Student: The target is a DUF7352 domain-containing protein from Rhodococcus.

Target sequence: MTIRTRVHRTEIPITDETVQTLRGYRRAIAVAPSRRAPTECLEVWYECADIDEDMTVRFHVHGTGHPFTHDRINAPHVGTVFTHDSQLVWHVYAEYPVSEALQ

Starting nanobody: EVQLVESGGGVVQPGGSLRLSCVASRIIVSSRYMAWYRQTPGNQRDWLATISSNGRLAYADSVKGRFTVSRDNAKNTVYLQMNSLRPEDTALYYCRDIMKSYWGQGTLVTVSS

The predicted pose of the binder on its target:
């Protein structure tokens, strides 16, 4: 029996930290300004497995030139996006997921 | 708790000027992406201007050249200087801390002859 994998999409606000619960989440692979609300949100695409396991994922949105307040050993870079008529630049990181069952 | 309090709205004739103020509590505006938005009834809030912590400024095309965002760090206050006002600038104006999504209650600007 083979577990299927696919790409799903979620939306996060343009805020420095967002926590989401995403079923089967494995890793974020792309980020872009939200097509719905480009001055308020980003769209994030992620790989996930078709399994009945909820994963907690913490996303960080960081502006160019700002000092980091947390280490990034556990938060790989996902992408860099331009919003607000390409005048603001955000660097997006996603922490390695944590299974809800292991909490 | 964080509060953003806008003031300076009022009634002004076309071609006039107003300066809006946004006084912040429990955040330091100089370390934030502070922005101005406006809203007319039945519509989403429109982004107007942003001042980043580095002092870098950004403006929507609809207000570029007429509006200026600035801040006074000693007063923990962000300003929006609005010049050459037009009837279509009539709206409720909001201050926002983008990265925390904190909003003020808004200040009303009416531009009419």
């Amino acid at each position: 029996m083979t577990i299927r994998t696919r790409v799903h999409r979620t939306e996060i606000p343009i805020t420095d930290e967002t926590v989401q619960t995403l079923r089967g989440y494995r890793r974020a692979i792309a980020v872009a300004p939200s097509r719905r609300a480009p001055t308020e949100c980003l769209e994030v695409w992620y790989e996930c497995a078709d399994i009945d396991e909820d994963m907690t994922v913490r996303f960080h949105v960081h502006g160019t030139g700002h000092p980091f307040t947390h280490d990034r050993i556990n938060a790989p870079h996902v992408g860099t996006v331009f919003t607000h008529d390409s005048q603001l630049v955000w660097h997006v990181y996603a922490e390695y997921p944590v299974s809800e069952a292991l909490q | 708790e964080v509060q953003l309090v806008e003031s300076g709205g009022g009634v002004v004739q076309p071609g006039g000027s107003l300066r809006l103020s946004c006084v912040a509590s429990r955040i330091i505006v100089s370390s934030r992406y502070m922005a101005w938005y406006r809203q007319t009834p039945g519509n989403q809030r429109d982004w107007l201007a942003t001042i980043s912590s580095n002092g870098r400024l950004a403006y929507a095309d609809s207000v570029k050249g007429r509006f200026t965002v600035s801040r006074d760090n000693a007063k923990n206050t962000v300003y929006l200087q609005m010049n050459s006002l037009r009837p279509e600038d009539t709206a409720l104006y909001y201050c926002r801390d983008i990265m925390k999504s904190y909003w003020g209650q808004g200040t009303l600007v009416t531009v009419s002859s």

Tutor: Every structure and effect here is a prediction, and none rests on a binding measurement.

Student: Numbering sequentially along each chain, what does p.Tyr33Arg do in the nanobody's CDR1?

Tutor: It is predicted to diminish binding sharply. Tyr33 rests against the target's Gly63, His66, Leu88 and Trp90 and hydrogen-bonds to His66. With arginine, the nanobody has no reliable placement. A flexible, charged chain is probably a poor substitute for a flat ring on this largely nonpolar patch. The starting design remains the incumbent.

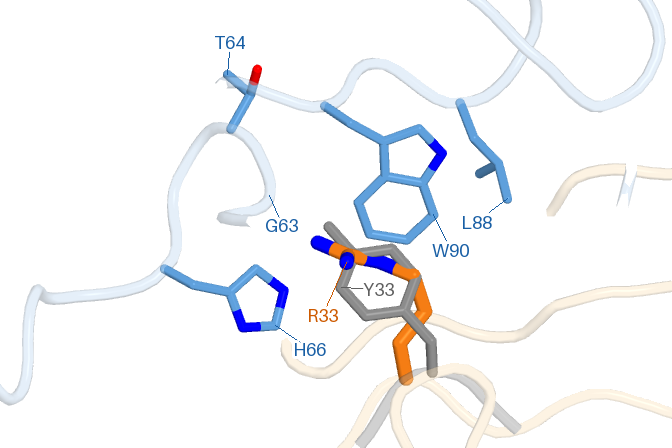
The p.Tyr33Arg edit near target Gly63, His66, Leu88 and Trp90, with the old side chain gray, the new one orange and target residues blue. Here and below, any dashes link polar atoms that lie close in one sampled model; the discussion ignores those that don't recur across predictions.

Student: What about p.Tyr33Met/p.Ile98Pro?

Tutor: The predicted effect is strongly negative, so neither edit stays. Methionine removes the ring at 33, while proline constrains CDR3 where Ile98 only grazes the target's Ile14, Thr15, His84 and Leu88. No dependable complex emerges, and either edit could be responsible.

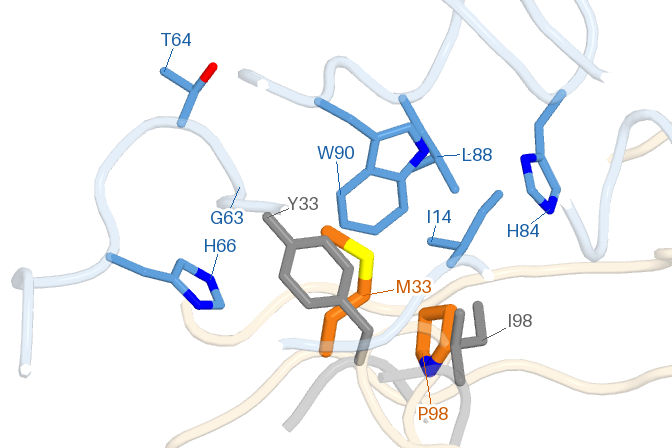
The p.Tyr33Met/p.Ile98Pro edits with target Ile14, His66, His84, Leu88 and Trp90.

Student: And p.Ser101Asn, further along CDR3?

Tutor: It is predicted to be harmless, with no real gain, and is not kept. Serine brushes the target's Thr15, and the longer asparagine settles against it. The binder's Ile98 gains contact with target Trp90, but its Met99 loses target Ile14, so the shifts may cancel.

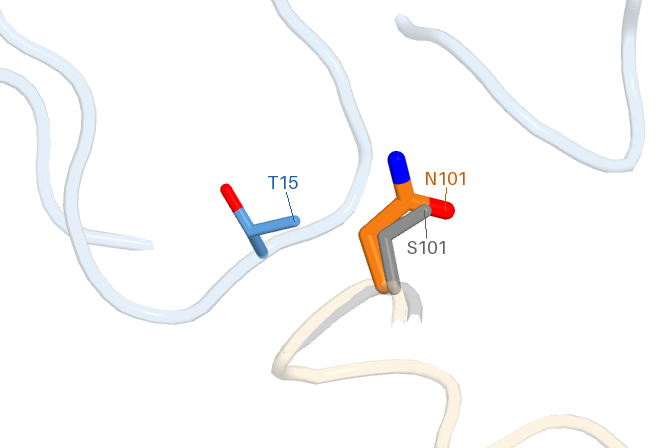
The p.Ser101Asn edit beside target Thr15.

Student: How does p.Leu57His/p.Lys100Pro fare?

Tutor: This variant underperforms badly in silico and is dropped. Leu57 in CDR2 hardly reaches the target's Gln87, whereas Lys100 in CDR3 lies against target Asp16 and forms a salt bridge with it. The variant has no trustworthy position on the target. Losing the charge pair is a plausible cause, but the edits are not separated here.

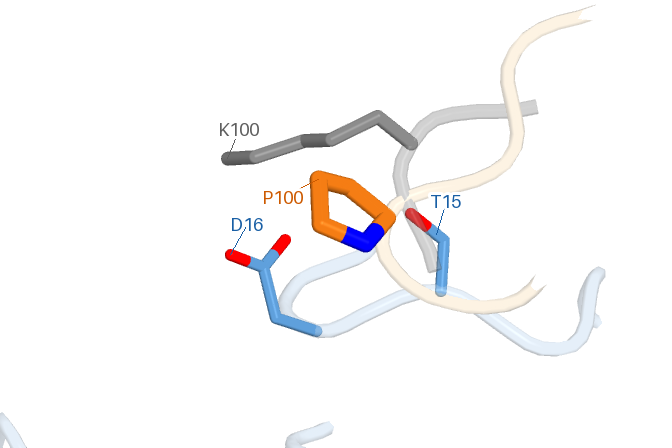
The p.Lys100Pro edit of this pair, with target Thr15 and Asp16.

Student: Then what does p.Lys100Pro do alone?

Tutor: It too is predicted to be very harmful, so lysine stays. This edit suffices to leave the placement uncertain. Proline cannot pair with the target's Asp16, and it may also distort the neighboring Met99, whose backbone hydrogen-bonds to that of Asp16. Histidine at 57 remains an open question.

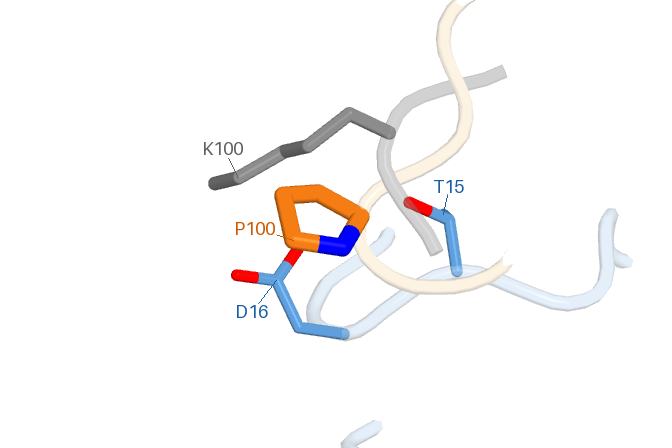
The p.Lys100Pro edit alone, with target Thr15 and Asp16.

Student: What happens with p.Tyr33His/p.Leu57Glu?

Tutor: Predicted binding is greatly diminished, and the incumbent stands. Histidine offers a smaller, more polar ring where tyrosine meets the target's Leu88 and Trp90, and glutamate adds a charge near target Gln87. No convincing complex forms. I suspect position 33 because it makes more contact, but that is an inference.

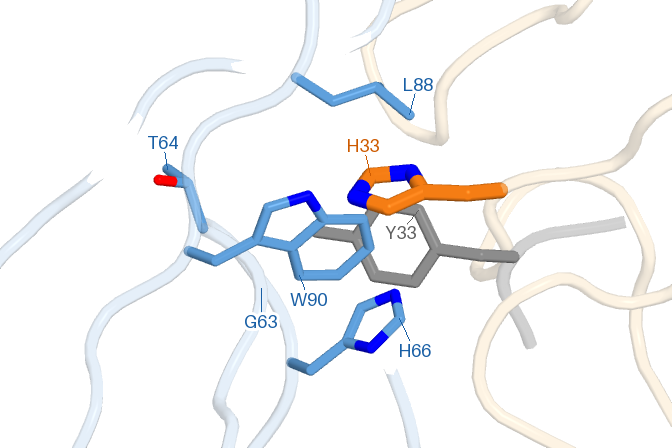
The p.Tyr33His edit of this pair, with target Gly63, His66, Leu88 and Trp90.

Student: What comes of p.Ser31Thr/p.Asn54Thr?

Tutor: The pair is predicted to boost binding and becomes the incumbent. In CDR1, Thr31 skims the target's His66 just as serine does. In CDR2, Asn54 has no lasting contact, but Thr54 sits against target Gly65. Meanwhile, the binder's Tyr33 stops pressing on His66. Threonine's branched side chain may fit well against a glycine's exposed backbone, though the credit belongs to the pair.

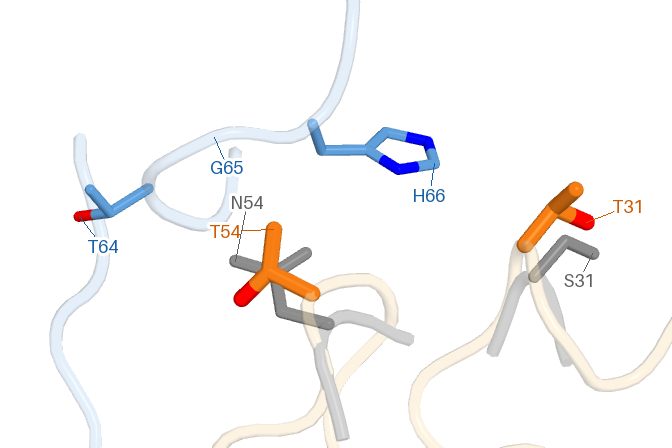
The p.Ser31Thr/p.Asn54Thr edits with target Thr64, Gly65 and His66.

Student: With those in place, how about p.Arg56Gln/p.Ile98Val?

Tutor: This variant outperforms the incumbent in silico, and both edits carry forward. Gln56 in CDR2 keeps arginine's hydrogen bond to the backbone of target Gln87, so that bond needs no positive charge. Val98, like isoleucine, only lightly touches target Ile14 and Thr15. The contacts do not explain the gain.

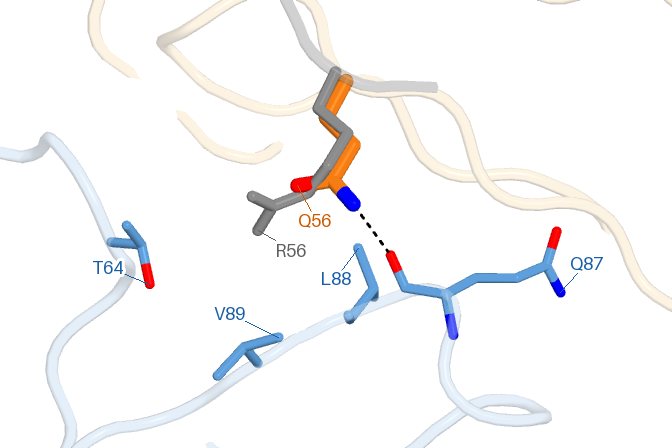
The p.Arg56Gln edit of this pair, with target Thr64, Gln87, Leu88 and Val89.

Student: What is the outcome for p.Val98Ile/p.Met99Arg?

Tutor: The predicted effect is severely negative, and both are discarded. Met99 nestles among the target's Ile14, Thr15, Asp16, Val61 and Trp90, and the variant cannot be placed reliably. Isoleucine at 98 is compatible with the earlier complexes, so the likelier cause is arginine bringing a charge against hydrophobic side chains.

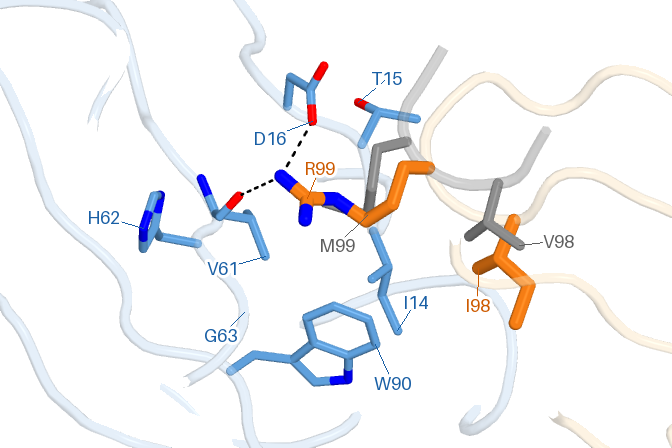
The p.Val98Ile/p.Met99Arg edits with target Ile14, Thr15, Asp16, Val61 and Trp90.

Student: And p.Tyr33Phe/p.Met99Arg?

Tutor: It falls far short, underperforming the incumbent in silico with no settled binding mode. In the incumbent, Tyr33 leans on the target's Gly63 and Trp90, and phenylalanine removes only its hydroxyl. Since arginine again replaces Met99, this variant cannot tell us whether the hydroxyl matters.

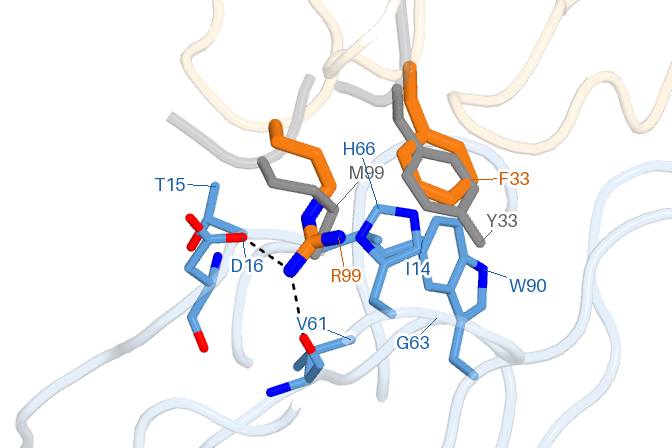
The p.Tyr33Phe/p.Met99Arg edits with target Ile14, Asp16, Val61, Gly63 and Trp90.

Student: How does p.Tyr33Val/p.Lys100Arg compare?

Tutor: It is predicted to be highly harmful and is set aside. Arg100 preserves the salt bridge to the target's Asp16. Val33 still meets target Trp90 but no longer reaches Gly63. That points toward valine covering too little surface, although a cost from arginine cannot be excluded.

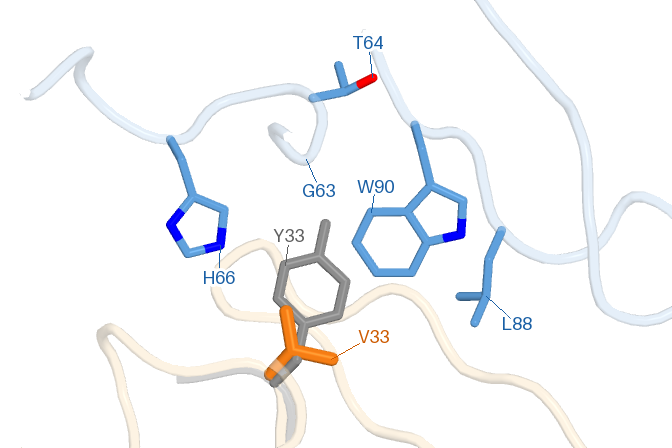
The p.Tyr33Val edit of this pair, with target Gly63, His66, Leu88 and Trp90.

Student: What about p.Tyr33Leu by itself?

Tutor: Leucine is predicted to diminish binding greatly, so tyrosine stays. The fit against the target's Gly63 and Trp90 gives way to an uncertain placement. Being hydrophobic is apparently not enough: the site seems to favor tyrosine's reach and broad, flat shape.

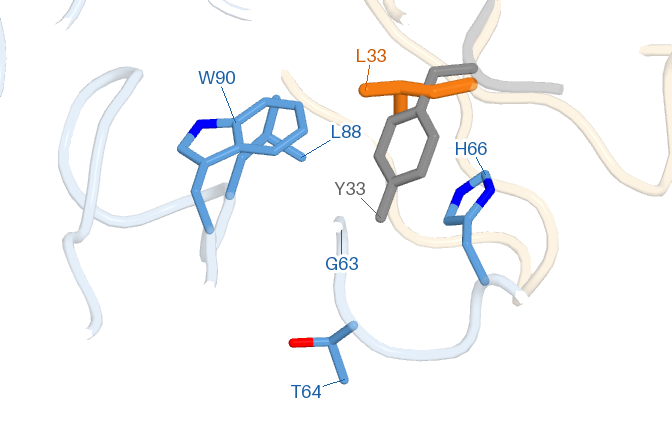
The p.Tyr33Leu edit with target Gly63, His66, Leu88 and Trp90.

Student: What does p.Met99Glu do?

Tutor: Its predicted effect is heavily negative, and methionine is retained. No credible complex remains. Glutamate would put a carboxylate against the target's Ile14, Val61 and Trp90, and near the like-charged Asp16. Together with the arginine variants, this suggests that a charge of either sign is unwelcome.

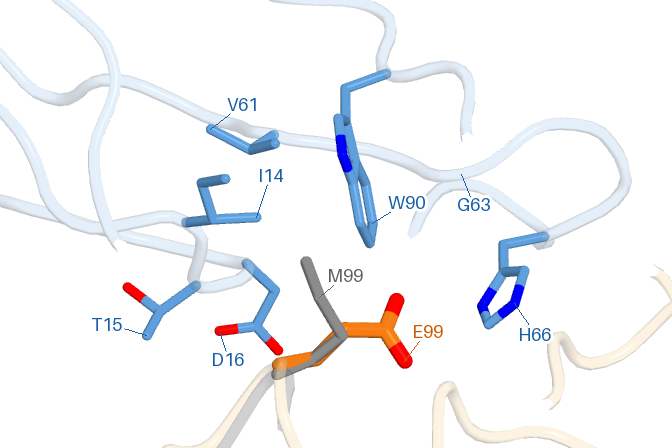
The p.Met99Glu edit with target Ile14, Thr15, Asp16, Val61 and Trp90.

Student: And next door, p.Val98His?

Tutor: That is predicted to be harmless but no improvement, so valine stays. Histidine keeps the faint contact with the target's Ile14 and Thr15 and extends toward Thr39, Glu40 and His84 without engaging them firmly. There seems to be spare room here, and reaching more residues loosely adds little.

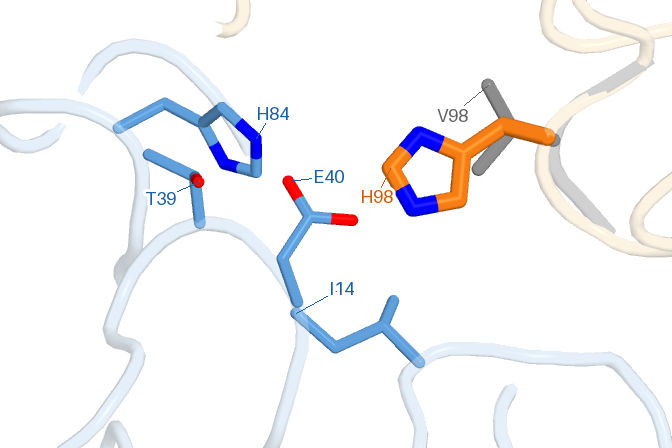
The p.Val98His edit with target Ile14, Thr39, Glu40 and His84.

Student: How does p.Ala58Asn/p.Met99Lys turn out?

Tutor: It underperforms by a wide margin in silico, cannot be positioned with confidence and is not kept. Ala58 in CDR2 lies against the target's Gln87 and Leu88, where asparagine adds polar bulk. Lysine puts another charge in the hydrophobic seat of Met99. That fits the pattern at 99, but asparagine may contribute too.

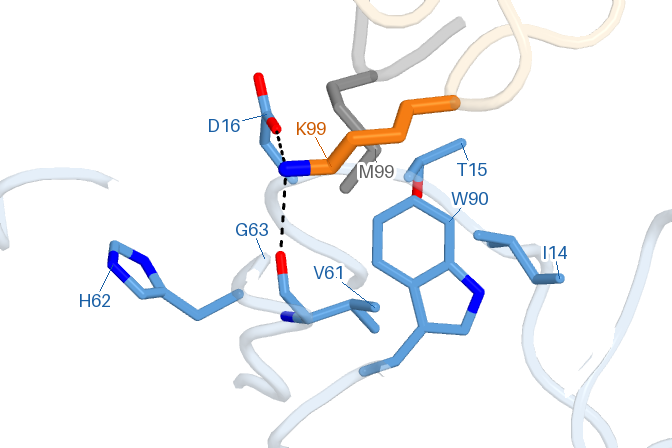
The p.Met99Lys edit of this pair, with target Ile14, Thr15, Asp16, Val61 and Trp90.

Student: What about p.Ala58Pro?

Tutor: It is predicted to be helpful, giving a new incumbent. Proline keeps alanine's contacts with the target's Gln87 and Leu88 and adds His84, while the binder's Tyr33 regains its contact with target His66. In exchange, binder Thr54 leaves target Gly65, and binder Tyr59 loses its backbone hydrogen bond to Gln87. The compact, rigid ring presumably fills this spot well enough to outweigh those losses.

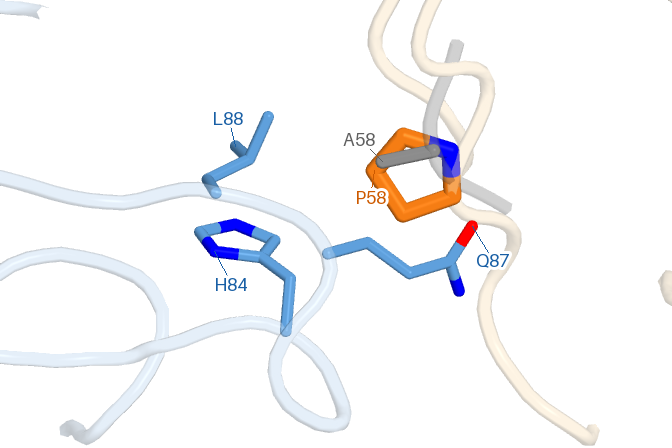
The p.Ala58Pro edit with target His84, Gln87 and Leu88.

Student: What happens with p.Thr50Glu/p.Pro58Phe?

Tutor: This pair is predicted to diminish binding drastically, and the incumbent holds. Thr50 in CDR2 is in marginal contact with the target's His84 and Leu88, both of which Pro58 rests against. The variant finds no reliable fit. Glutamate may bury a charge there, or phenylalanine may be too bulky.

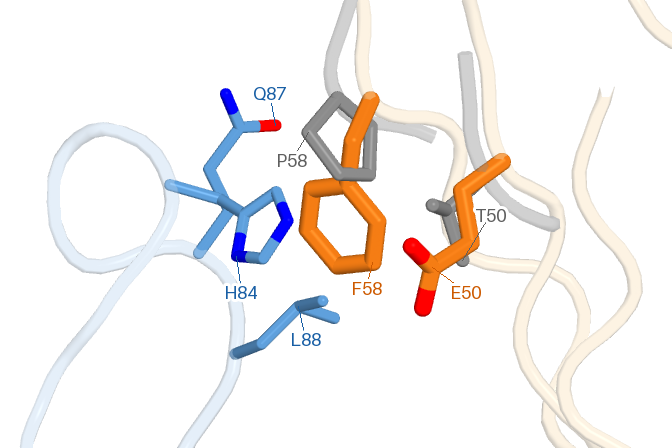
The p.Thr50Glu/p.Pro58Phe variant laid onto the earlier design's pose, with target His84, Gln87 and Leu88.

Student: Which design is best overall?

Tutor: The one carrying p.Ser31Thr/p.Asn54Thr/p.Arg56Gln/p.Ala58Pro/p.Ile98Val. It far outperforms the start in silico, and its interface is predicted with confidence.

Final sequence: EVQLVESGGGVVQPGGSLRLSCVASRIIVSTRYMAWYRQTPGNQRDWLATISSTGQLPYADSVKGRFTVSRDNAKNTVYLQMNSLRPEDTALYYCRDVMKSYWGQGTLVTVSS

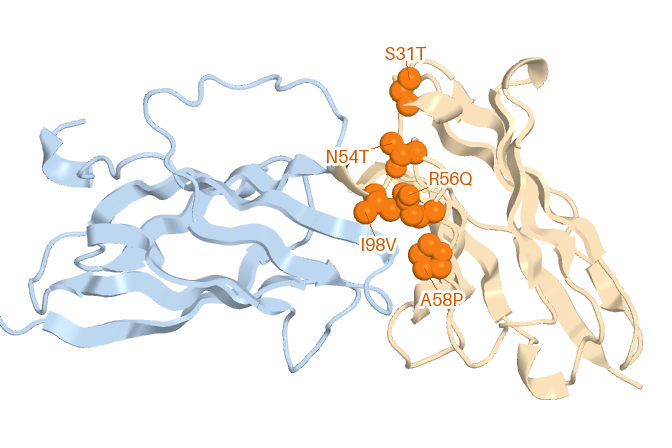
The whole final complex, with the target pale blue, the binder pale orange and the side chains that differ from the start as orange spheres.

Student: So what does this target want from a binder?

Tutor: The predictions favor tyrosine at 33, against the target's His66 and Trp90, and an uncharged, hydrophobic methionine at 99, against target Ile14, Val61 and Trp90, with its backbone bonded to Asp16. They also favor a positive side chain at 100 to pair with Asp16, and a compact proline at 58 against target His84, Gln87 and Leu88.

Other binder residues support the modelled interface but are never edited. Arg96 and framework Tyr37 engage target Glu40, framework Trp47 covers target Thr39 and His84, and Ser53 hydrogen-bonds to target His66. The binder's Asp61 remains near the target's Asp85, a possible repulsion that goes untested.

The predictions argue against replacing Tyr33, putting a charge at 99 or putting proline at 100. More tentatively, they disfavor the pairing of a charge at 50 with bulk at 58. They favor modest changes around the main contacts, such as threonines at 31 and 54 together, and glutamine at 56 with valine at 98.